# Reshaping a minibinder against a sponge phosphohydrolase

The target was diphosphoinositol polyphosphate phosphohydrolase 1-like isoform X1, from the sponge Halichondria panicea.

Target sequence: MKTVLWLRSLLCWRMNGSQAQSTVAGCNGDTHILKSDRHGQMRVYDAVDGYRLRADVVCFRDTRKEEMLLVTAKSLDVWTIPGGGYEPGETFEETALREANEEAGVEGTILEYLGTFDYSVKKTRTKLFTMVVTKELDKWQDMEKCNRQRRWFSREEAVANIRVGKPWKTAWVLLALENLHSDI

Starting minibinder, 69 residues: DERDERFERYARRVISIVMREFDVMREMLRENSDDGDGGGGVSDEDINQFRKDQMPSLADRLMEIRARL

Modelled complex:
Amino acid sequence: MKTVLWLRSLLCWRMNGSQAQSTVAGCNGDTHILKSDRHGQMRVYDAVDGYRLRADVVCFRDTRKEEMLLVTAKSLDVWTIPGGGYEPGETFEETALREANEEAGVEGTILEYLGTFDYSVKKTRTKLFTMVVTKELDKWQDMEKCNRQRRWFSREEAVANIRVGKPWKTAWVLLALENLHSDI
Amino acid sequence: DERDERFERYARRVISIVMREFDVMREMLRENSDDGDGGGGVSDEDINQFRKDQMPSLADRLMEIRARL
């Protein structure tokens, strides 16, 4: 209820054309910082609030979005979407494609940007994308390093698997199944 | 005009998806608790906090889309 009323007010506000500081991208050189974790891995954080910067990507066979590629989590017991930390010198689109390549062994093209989503408990800030897969590698980093598997699922099966294994990501997967450009 | 109307339909649909999915997740947690196995390890508080985080994020994205129309 309150969310609907708040967003209704938001829609009225934006129809009046105000543009605040909204589009200053988190990709500016002054907007993030590097820290080494205790294992020597470099992580990138937002300089203002310290959230870890990440990208996730939903991988489709094509723009019909009837089949979605999932990977096993590092635990190897549940299915999820590829994703991981932003690295210096890349765009967030490049982060999404790199993680899909490393975790799922695929190459492709970014289709859509769906938004930036925070999780305040873990202090992560995730940019969410969709992509179309154009190539599947026979060997890839996470298959060799930690036996990560990949599999194509129908859209219904993919949603069901995400709900079981990574329920927080289910809303993101459902958003990815919507066609933003065909509606607006 | 027609673009404004299409944006409103999209916005309402994605908000509905997010709201319904949190209800589904809450129901799944309740069913797992009834089974007594401690299921997904997800508390109502975690679900509520994640929901609170996602709604402003979704609103910001919708504002970005509207601004580009």
């Amino acid at each position: 209820m309150k969310t609907v009323l708040w967003l209704r007010s938001l829609l009225c506000w934006r129809m009046n054309g105000s543009q605040a500081q909204s589009t200053v991208a988190g990709c500016n050189g002054d907007t993030h910082i590097l820290k080494s974790d205790r294992h020597g891995q470099m992580r990138v954080y937002d300089a203002v609030d310290g959230y870890r910067l990440r990208a996730d990507v939903v991988c489709f066979r094509d723009t019909r979005k009837e089949e979605m590629l999932l990977v096993t989590a590092k635990s190897l017991d549940v299915w999820t979407i590829p994703g991981g930390g932003y690295e210096p010198g890349e765009t967030f689109e490049e982060t999404a494609l790199r993680e899909a390549n490393e975790e799922a062994g695929v190459e492709g093209t970014i289709l859509e940007y769906l938004g930036t989503f925070d999780y305040s408990v873990k202090k992560t800030r995730t940019k969410l994308f969709t992509m179309v897969v154009t190539k599947e590698l026979d060997k890839w980093q996470d298959m060799e390093k930690c036996n990560r598997q990949r599999r194509w699922f129908s859209r219904e099966e993919a949603v069901a698997n995400i709900r079981v294994g990574k329920p927080w990501k289910t809303a993101w997967v459902l958003l990815a199944l919507e066609n933003l450009h065909s509606d607006i | 005009d027609e673009r404004d109307e299409r944006f409103e339909r999209y916005a309402r649909r994605v908000i509905s998806i997010v709201m319904r999915e949190f209800d589904v997740m809450r129901e799944m947690l309740r069913e797992n608790s009834d089974d007594g196995d401690g299921g997904g390890g997800v508390s109502d508080e975690d679900i509520n906090q994640f929901r609170k985080d996602q709604m402003p994020s979704l609103a910001d994205r919708l504002m970005e889309i509207r601004a580009r129309l």

The site on the target combined a strand and adjoining loop, from Tyr113 to Val121, with a largely helical stretch from Arg163 to Ile184. The binder laid two helices across it, the first mainly against the helical stretch and the second along the strand.

All structures and binding outcomes here were computed, and none was measured. Each round altered the working design, meaning the best so far, and changes were carried forward only if they improved on it.

## Round 1: Leu58→Met

For the Leu58→Met variant, predicted affinity declined sharply. Leu58, in the binder's second helix, had only grazed the target's Phe117, yet with the more flexible methionine the binder could not be placed reliably. So slight a contact does not explain the loss.

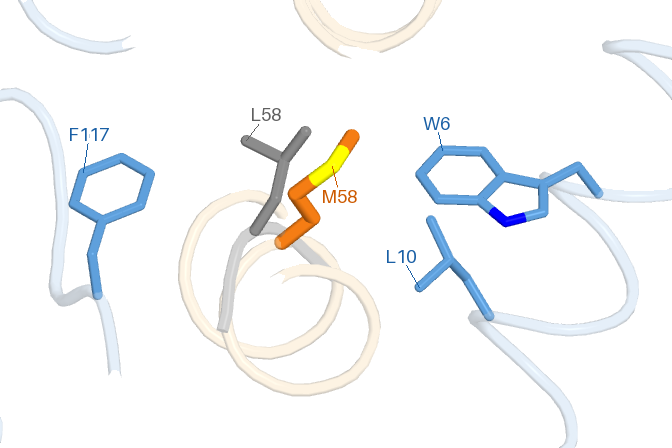
Leu58→Met, with the old side chain in gray, the new one in orange, and target residues Trp6, Leu10 and Phe117 in blue. Dashes in these pictures mark polar contacts in a single prediction; the text follows the consensus of the predictions, so the two can differ.

## Round 2: Met55→Gln

The change was Met55→Gln, and the computed verdict was strongly destabilizing for binding. Met55, also in the second helix, had no consistent partner on the target, so contacts cannot say why polar glutamine left the binding mode uncertain.

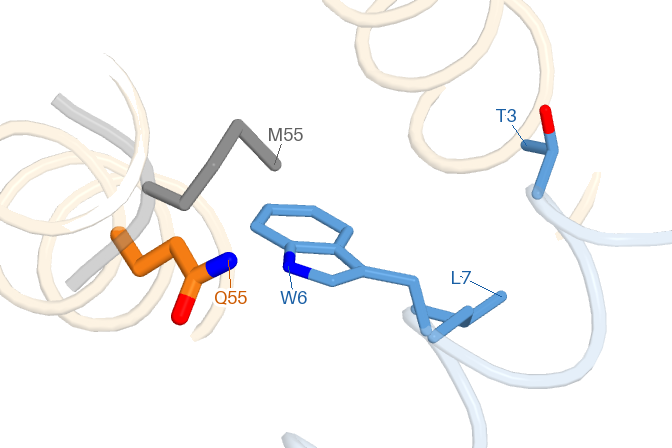
Met55→Gln, with target residues Thr3, Trp6 and Leu7.

## Round 3: Glu21→Ile + Arg61→His

Following Glu21→Ile + Arg61→His, the modelled complex was far less stable. In the first helix, Glu21 had formed a salt bridge with the target's Arg163 and rested against Thr170, Ala171 and Leu174. In the second, Arg61 had lain along target residues Tyr113 to Gly115, hydrogen bonding to the Tyr113 backbone.

No convincing arrangement emerged. Isoleucine lacks glutamate's charge and histidine lacks arginine's reach, so either could have been responsible.

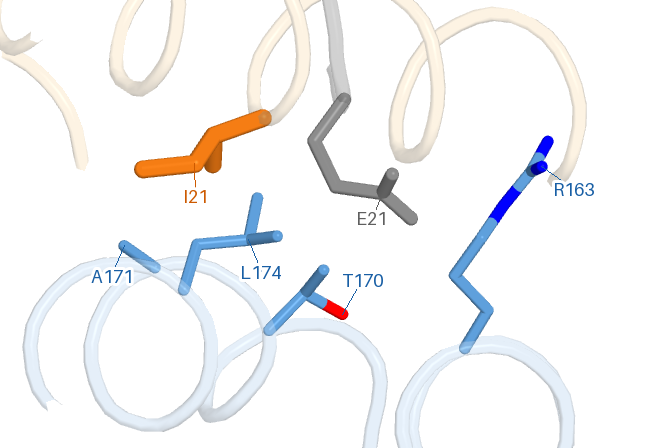
Glu21→Ile, with target residues Arg163, Thr170, Ala171 and Leu174.

## Round 4: Asp53→Asn + Arg61→Ile

With Asp53→Asn + Arg61→Ile, expected affinity fell steeply. The second helix's Asp53 had nestled against target residues Asp118 to Ser120, hydrogen bonding to Ser120's backbone and side chain. The variant found no dependable position. Asparagine removes a charge, and isoleucine's side chain cannot replace arginine's hydrogen bond, but their effects could not be separated.

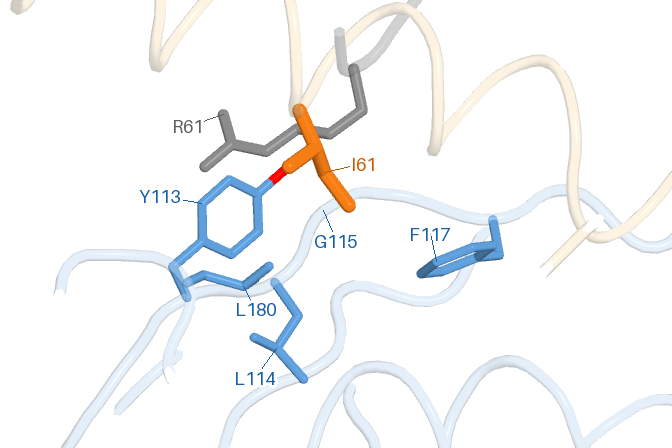
Arg61→Ile, with target residues Tyr113, Leu114, Gly115, Phe117 and Leu180.

## Round 5: Val42→Lys

For Val42→Lys, the predicted verdict was stabilizing for binding. Val42, in the binder's connecting loop, had leaned on the target's Trp168, whereas lysine made no lasting contact. Elsewhere, binder Arg6 gained a salt bridge with target Asp183, and binder Ala11 met target Trp6.

Lysine suits a water-exposed loop, and the benefit may have come indirectly through those distant contacts. Lys42 joined the working design.

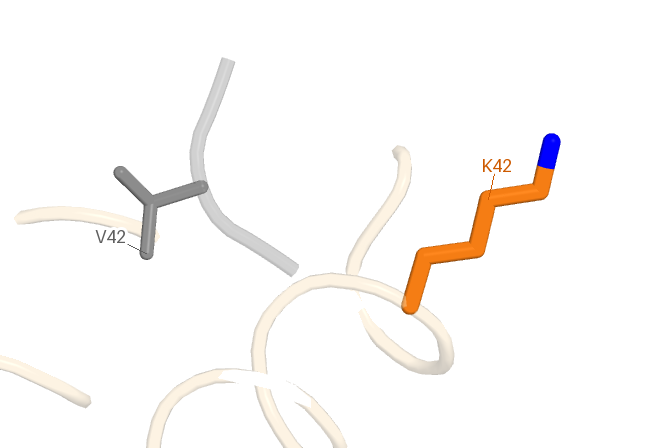
Val42→Lys, with the old binder laid onto the new pose and no target residue close enough to draw.

## Round 6: Glu21→Asp

After Glu21→Asp, the complex was predicted to be much less stable. Aspartate kept the salt bridge to target Arg163 and the contact with Thr170, but lost Ala171 and Leu174. The binder shifted, its Met63 meeting target Leu7 as its Met55 left target Trp13.

Aspartate is one carbon shorter than glutamate, which suggests that this position needed reach as well as charge.

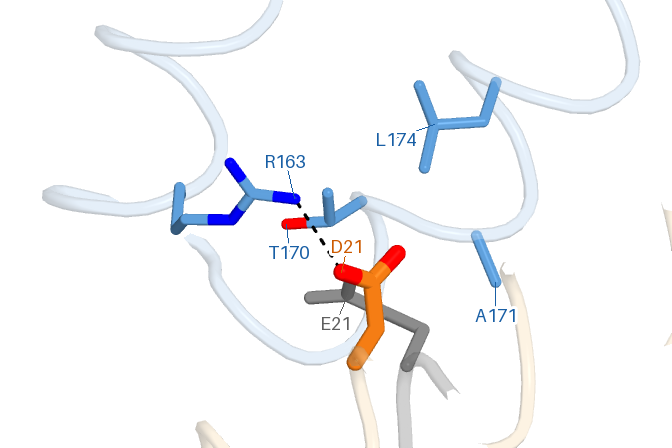
Glu21→Asp, with target residues Arg163, Thr170, Ala171 and Leu174.

## Round 7: Glu21→Leu

For the Glu21→Leu variant, computed affinity dropped heavily, and no trustworthy complex appeared. Leucine might suit the target's nonpolar Ala171 and Leu174, but it cannot pair with Arg163. Hydrophobic packing apparently could not stand in for the salt bridge.

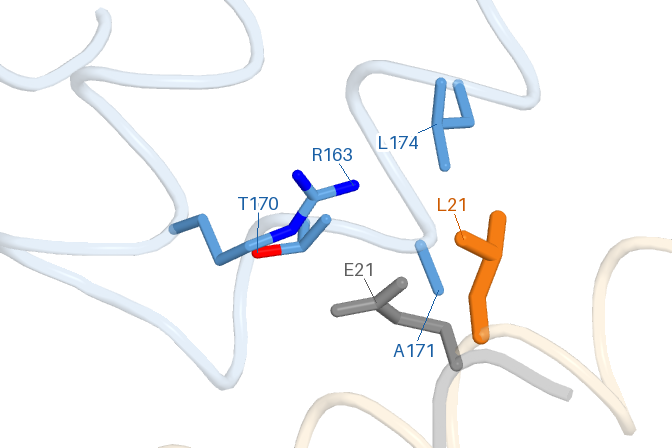
Glu21→Leu, with target residues Arg163, Thr170, Ala171 and Leu174.

## Round 8: Gln54→Glu

The change Gln54→Glu was modelled as severely destabilizing for binding. From the second helix, Gln54 had pressed against the target's Phe117 and hydrogen bonded to Trp172 and the Asp118 backbone. Glutamate left the interface unresolved. Although similar in shape, it lacks the amide's hydrogen bond donor and would bring negative charge near Asp118, both plausible costs.

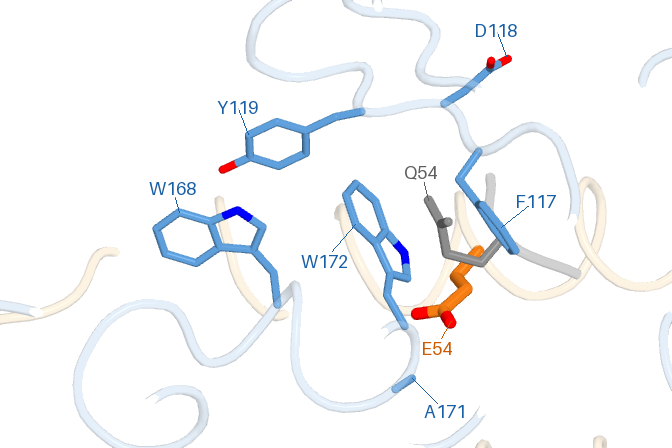
Gln54→Glu, with target residues including Phe117, Asp118 and Trp172.

## Round 9: Glu21→Tyr

Following Glu21→Tyr, the predicted complex was far less stable, with no clear placement for the binder. Tyrosine is long and can hydrogen bond, but it offers target Arg163 no negative charge, and its ring may have crowded Thr170 and Leu174.

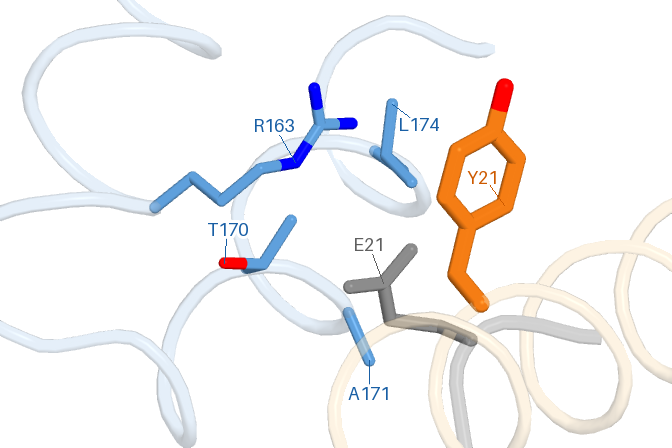
Glu21→Tyr, with target residues Arg163, Thr170, Ala171 and Leu174.

## Round 10: Phe7→Lys

With Phe7→Lys, predicted affinity declined greatly. Phe7, early in the first helix, had sat against the target's Trp6, and the variant could not be positioned with confidence. A flexible, charged chain was probably a poor substitute for an aromatic ring beside tryptophan.

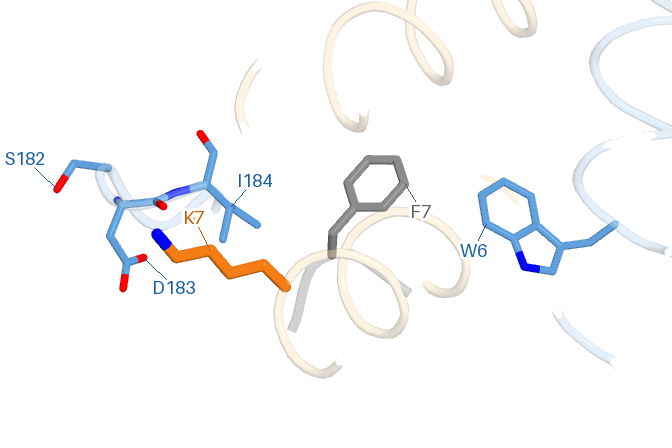
Phe7→Lys, laid onto the earlier design's pose, with target residues Trp6, Ser182, Asp183 and Ile184.

## Round 11: Arg13→Phe

For Arg13→Phe, the computed verdict was strongly destabilizing for binding. The first helix's Arg13 had lain against the target's Glu178 and formed a salt bridge with it. Phenylalanine cannot complement that charge, which may explain why no credible bound arrangement remained.

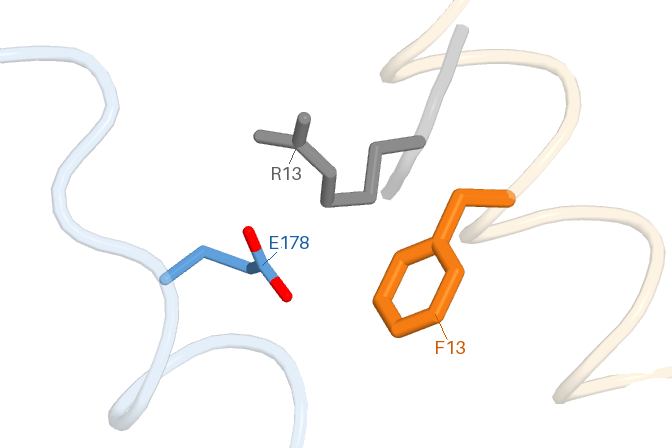
Arg13→Phe, with target residue Glu178.

## Round 12: Met55→Gln

After Met55→Gln, now tried alongside Lys42, the modelled complex was much less stable and its geometry uncertain. In this working design Met55 touched the target's Trp13, a natural partner for a nonpolar side chain. However, the same change had fared badly in round 2 without that contact, so methionine may instead have supported the binder's own structure.

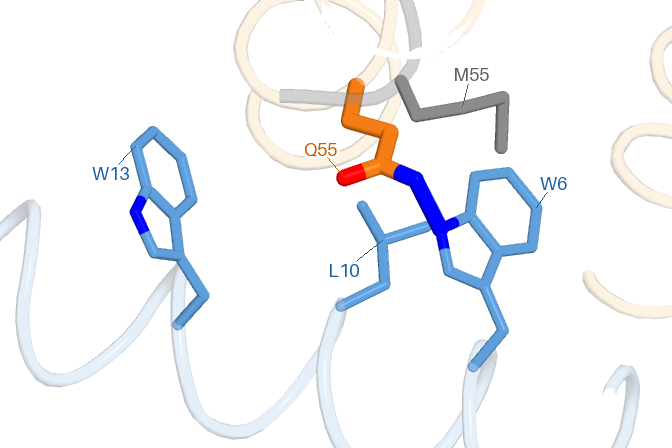
Met55→Gln, with target residues Trp6, Leu10 and Trp13.

## Round 13: Ile15→Leu + Arg61→Gln

For the Ile15→Leu + Arg61→Gln variant, expected affinity fell sharply, leaving no reliable interface to inspect. Ile15, in the first helix, had contacted the target's Trp6 and Leu10, while Arg61 had followed the target strand. Leucine branches differently from isoleucine, and glutamine is shorter than arginine and neutral. Either could have spoiled the fit.

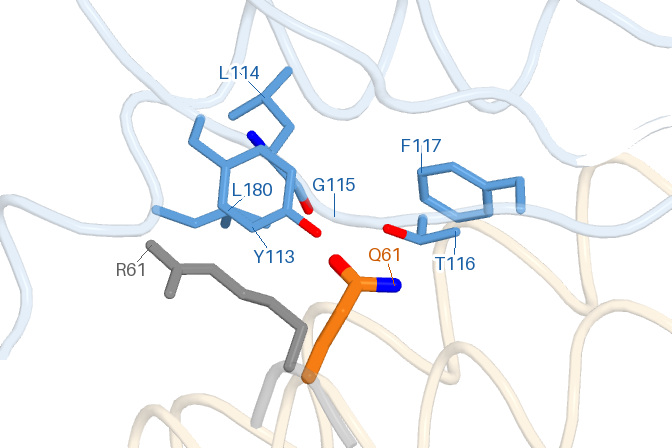
Arg61→Gln, with target residues Tyr113 through Phe117 and Leu180.

## Round 14: Glu21→Gln + Glu64→Lys

The pair Glu21→Gln + Glu64→Lys was predicted to be highly destabilizing for binding, and gave no well-defined complex. Glutamine keeps glutamate's length but cannot form the salt bridge with target Arg163, a likely cost. The second helix's Glu64 had only brushed target Tyr113, though reversing its charge may also have mattered.

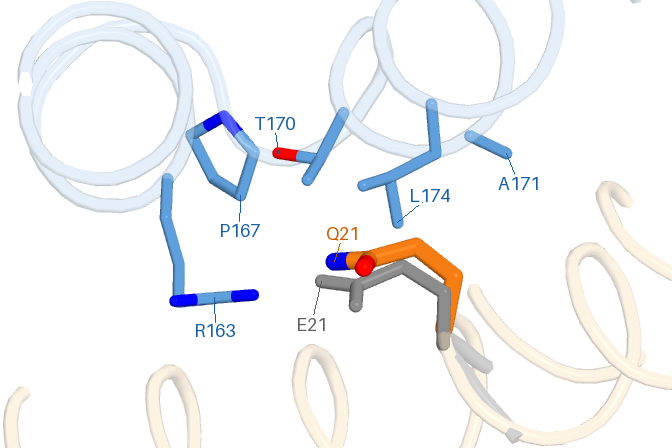
Glu21→Gln, with target residues Arg163, Pro167, Thr170, Ala171 and Leu174.

## Round 15: Asp46→Glu

Following Asp46→Glu, the computed complex was more stable. Asp46, in the second helix, had made no persistent contact, while the longer glutamate just reached the target's Trp168. Meanwhile, binder Arg6 lost its salt bridge to target Asp183, and binder Glu8 and Ala11 left target Thr3 and Trp6, respectively.

These contacts hardly explain the gain, though glutamate's greater preference for helices might. Glu46 was carried forward.

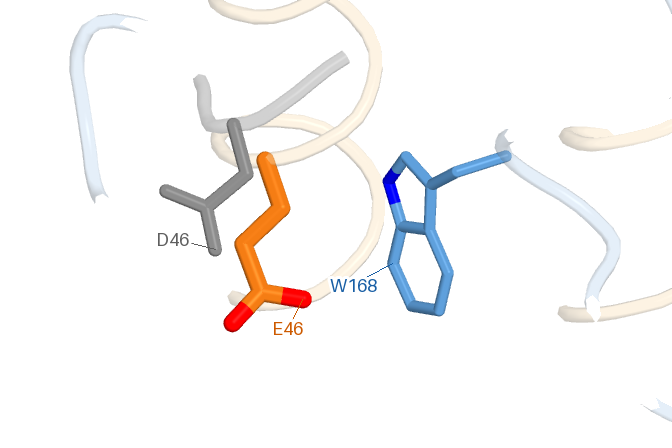
Asp46→Glu, with target residue Trp168.

## Round 16: Val14→Leu + Phe50→Trp

With Val14→Leu + Phe50→Trp, predicted affinity improved. In the first helix, Leu14 retained valine's contact with target Leu175 and added Glu178. In the second, Trp50 kept phenylalanine's contacts with target Tyr119 and Trp168, reached Ala171, and hydrogen bonded to the Trp168 backbone, which a phenyl ring cannot do.

The binder also shifted. Its Ile17 gained contact with target Ala171 and Leu175, and its Glu46 with Val121, while its Ala59 and Ile65 left target Leu10 and Ile184, respectively. The larger side chains plausibly filled the interface better, though neither can be credited alone. Both were kept.

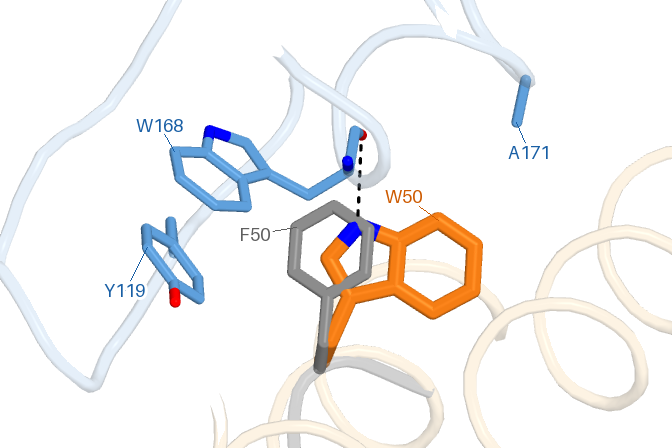
Phe50→Trp, with target residues Tyr119, Trp168 and Ala171.

## The resulting design

The best design combined Val14→Leu + Val42→Lys + Asp46→Glu + Phe50→Trp and was predicted to bind far better than the start. Its interface was modelled with confidence, with binder Lys42 now resting against target Trp168.

Final sequence: DERDERFERYARRLISIVMREFDVMREMLRENSDDGDGGGGKSDEEINQWRKDQMPSLADRLMEIRARL

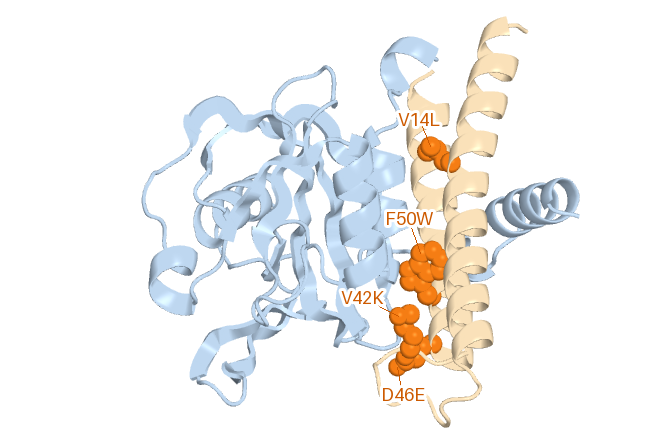
The final complex, with the target in pale blue, the binder in pale orange, and side chains that differ from the start as orange spheres.

## What this target wants from a binder

Along the target's helical stretch, the predictions favored well-placed charges around a nonpolar center. Binder position 21 preferred glutamate, apparently to pair with target Arg163 while reaching Ala171 and Leu174, and position 13 preferred arginine opposite Glu178. Between them, binder Leu14 and Ile17 covered target Leu175.

Along the strand, the favored designs kept hydrogen bonds from the binder's Gln49, Asp53, Gln54, Ser57 and Arg61, many to the target backbone. Of these, only Gln54 was tested alone. The predictions also favored tryptophan at binder position 50 together with leucine at 14, plus lysine at 42 and glutamate at 46 on the periphery.

They argued against shortening or neutralizing the binder's Glu21, making Arg13 aromatic, putting a charge on Gln54 or Phe7, and assuming that residues with little target contact, such as Met55 and Leu58, are free to change.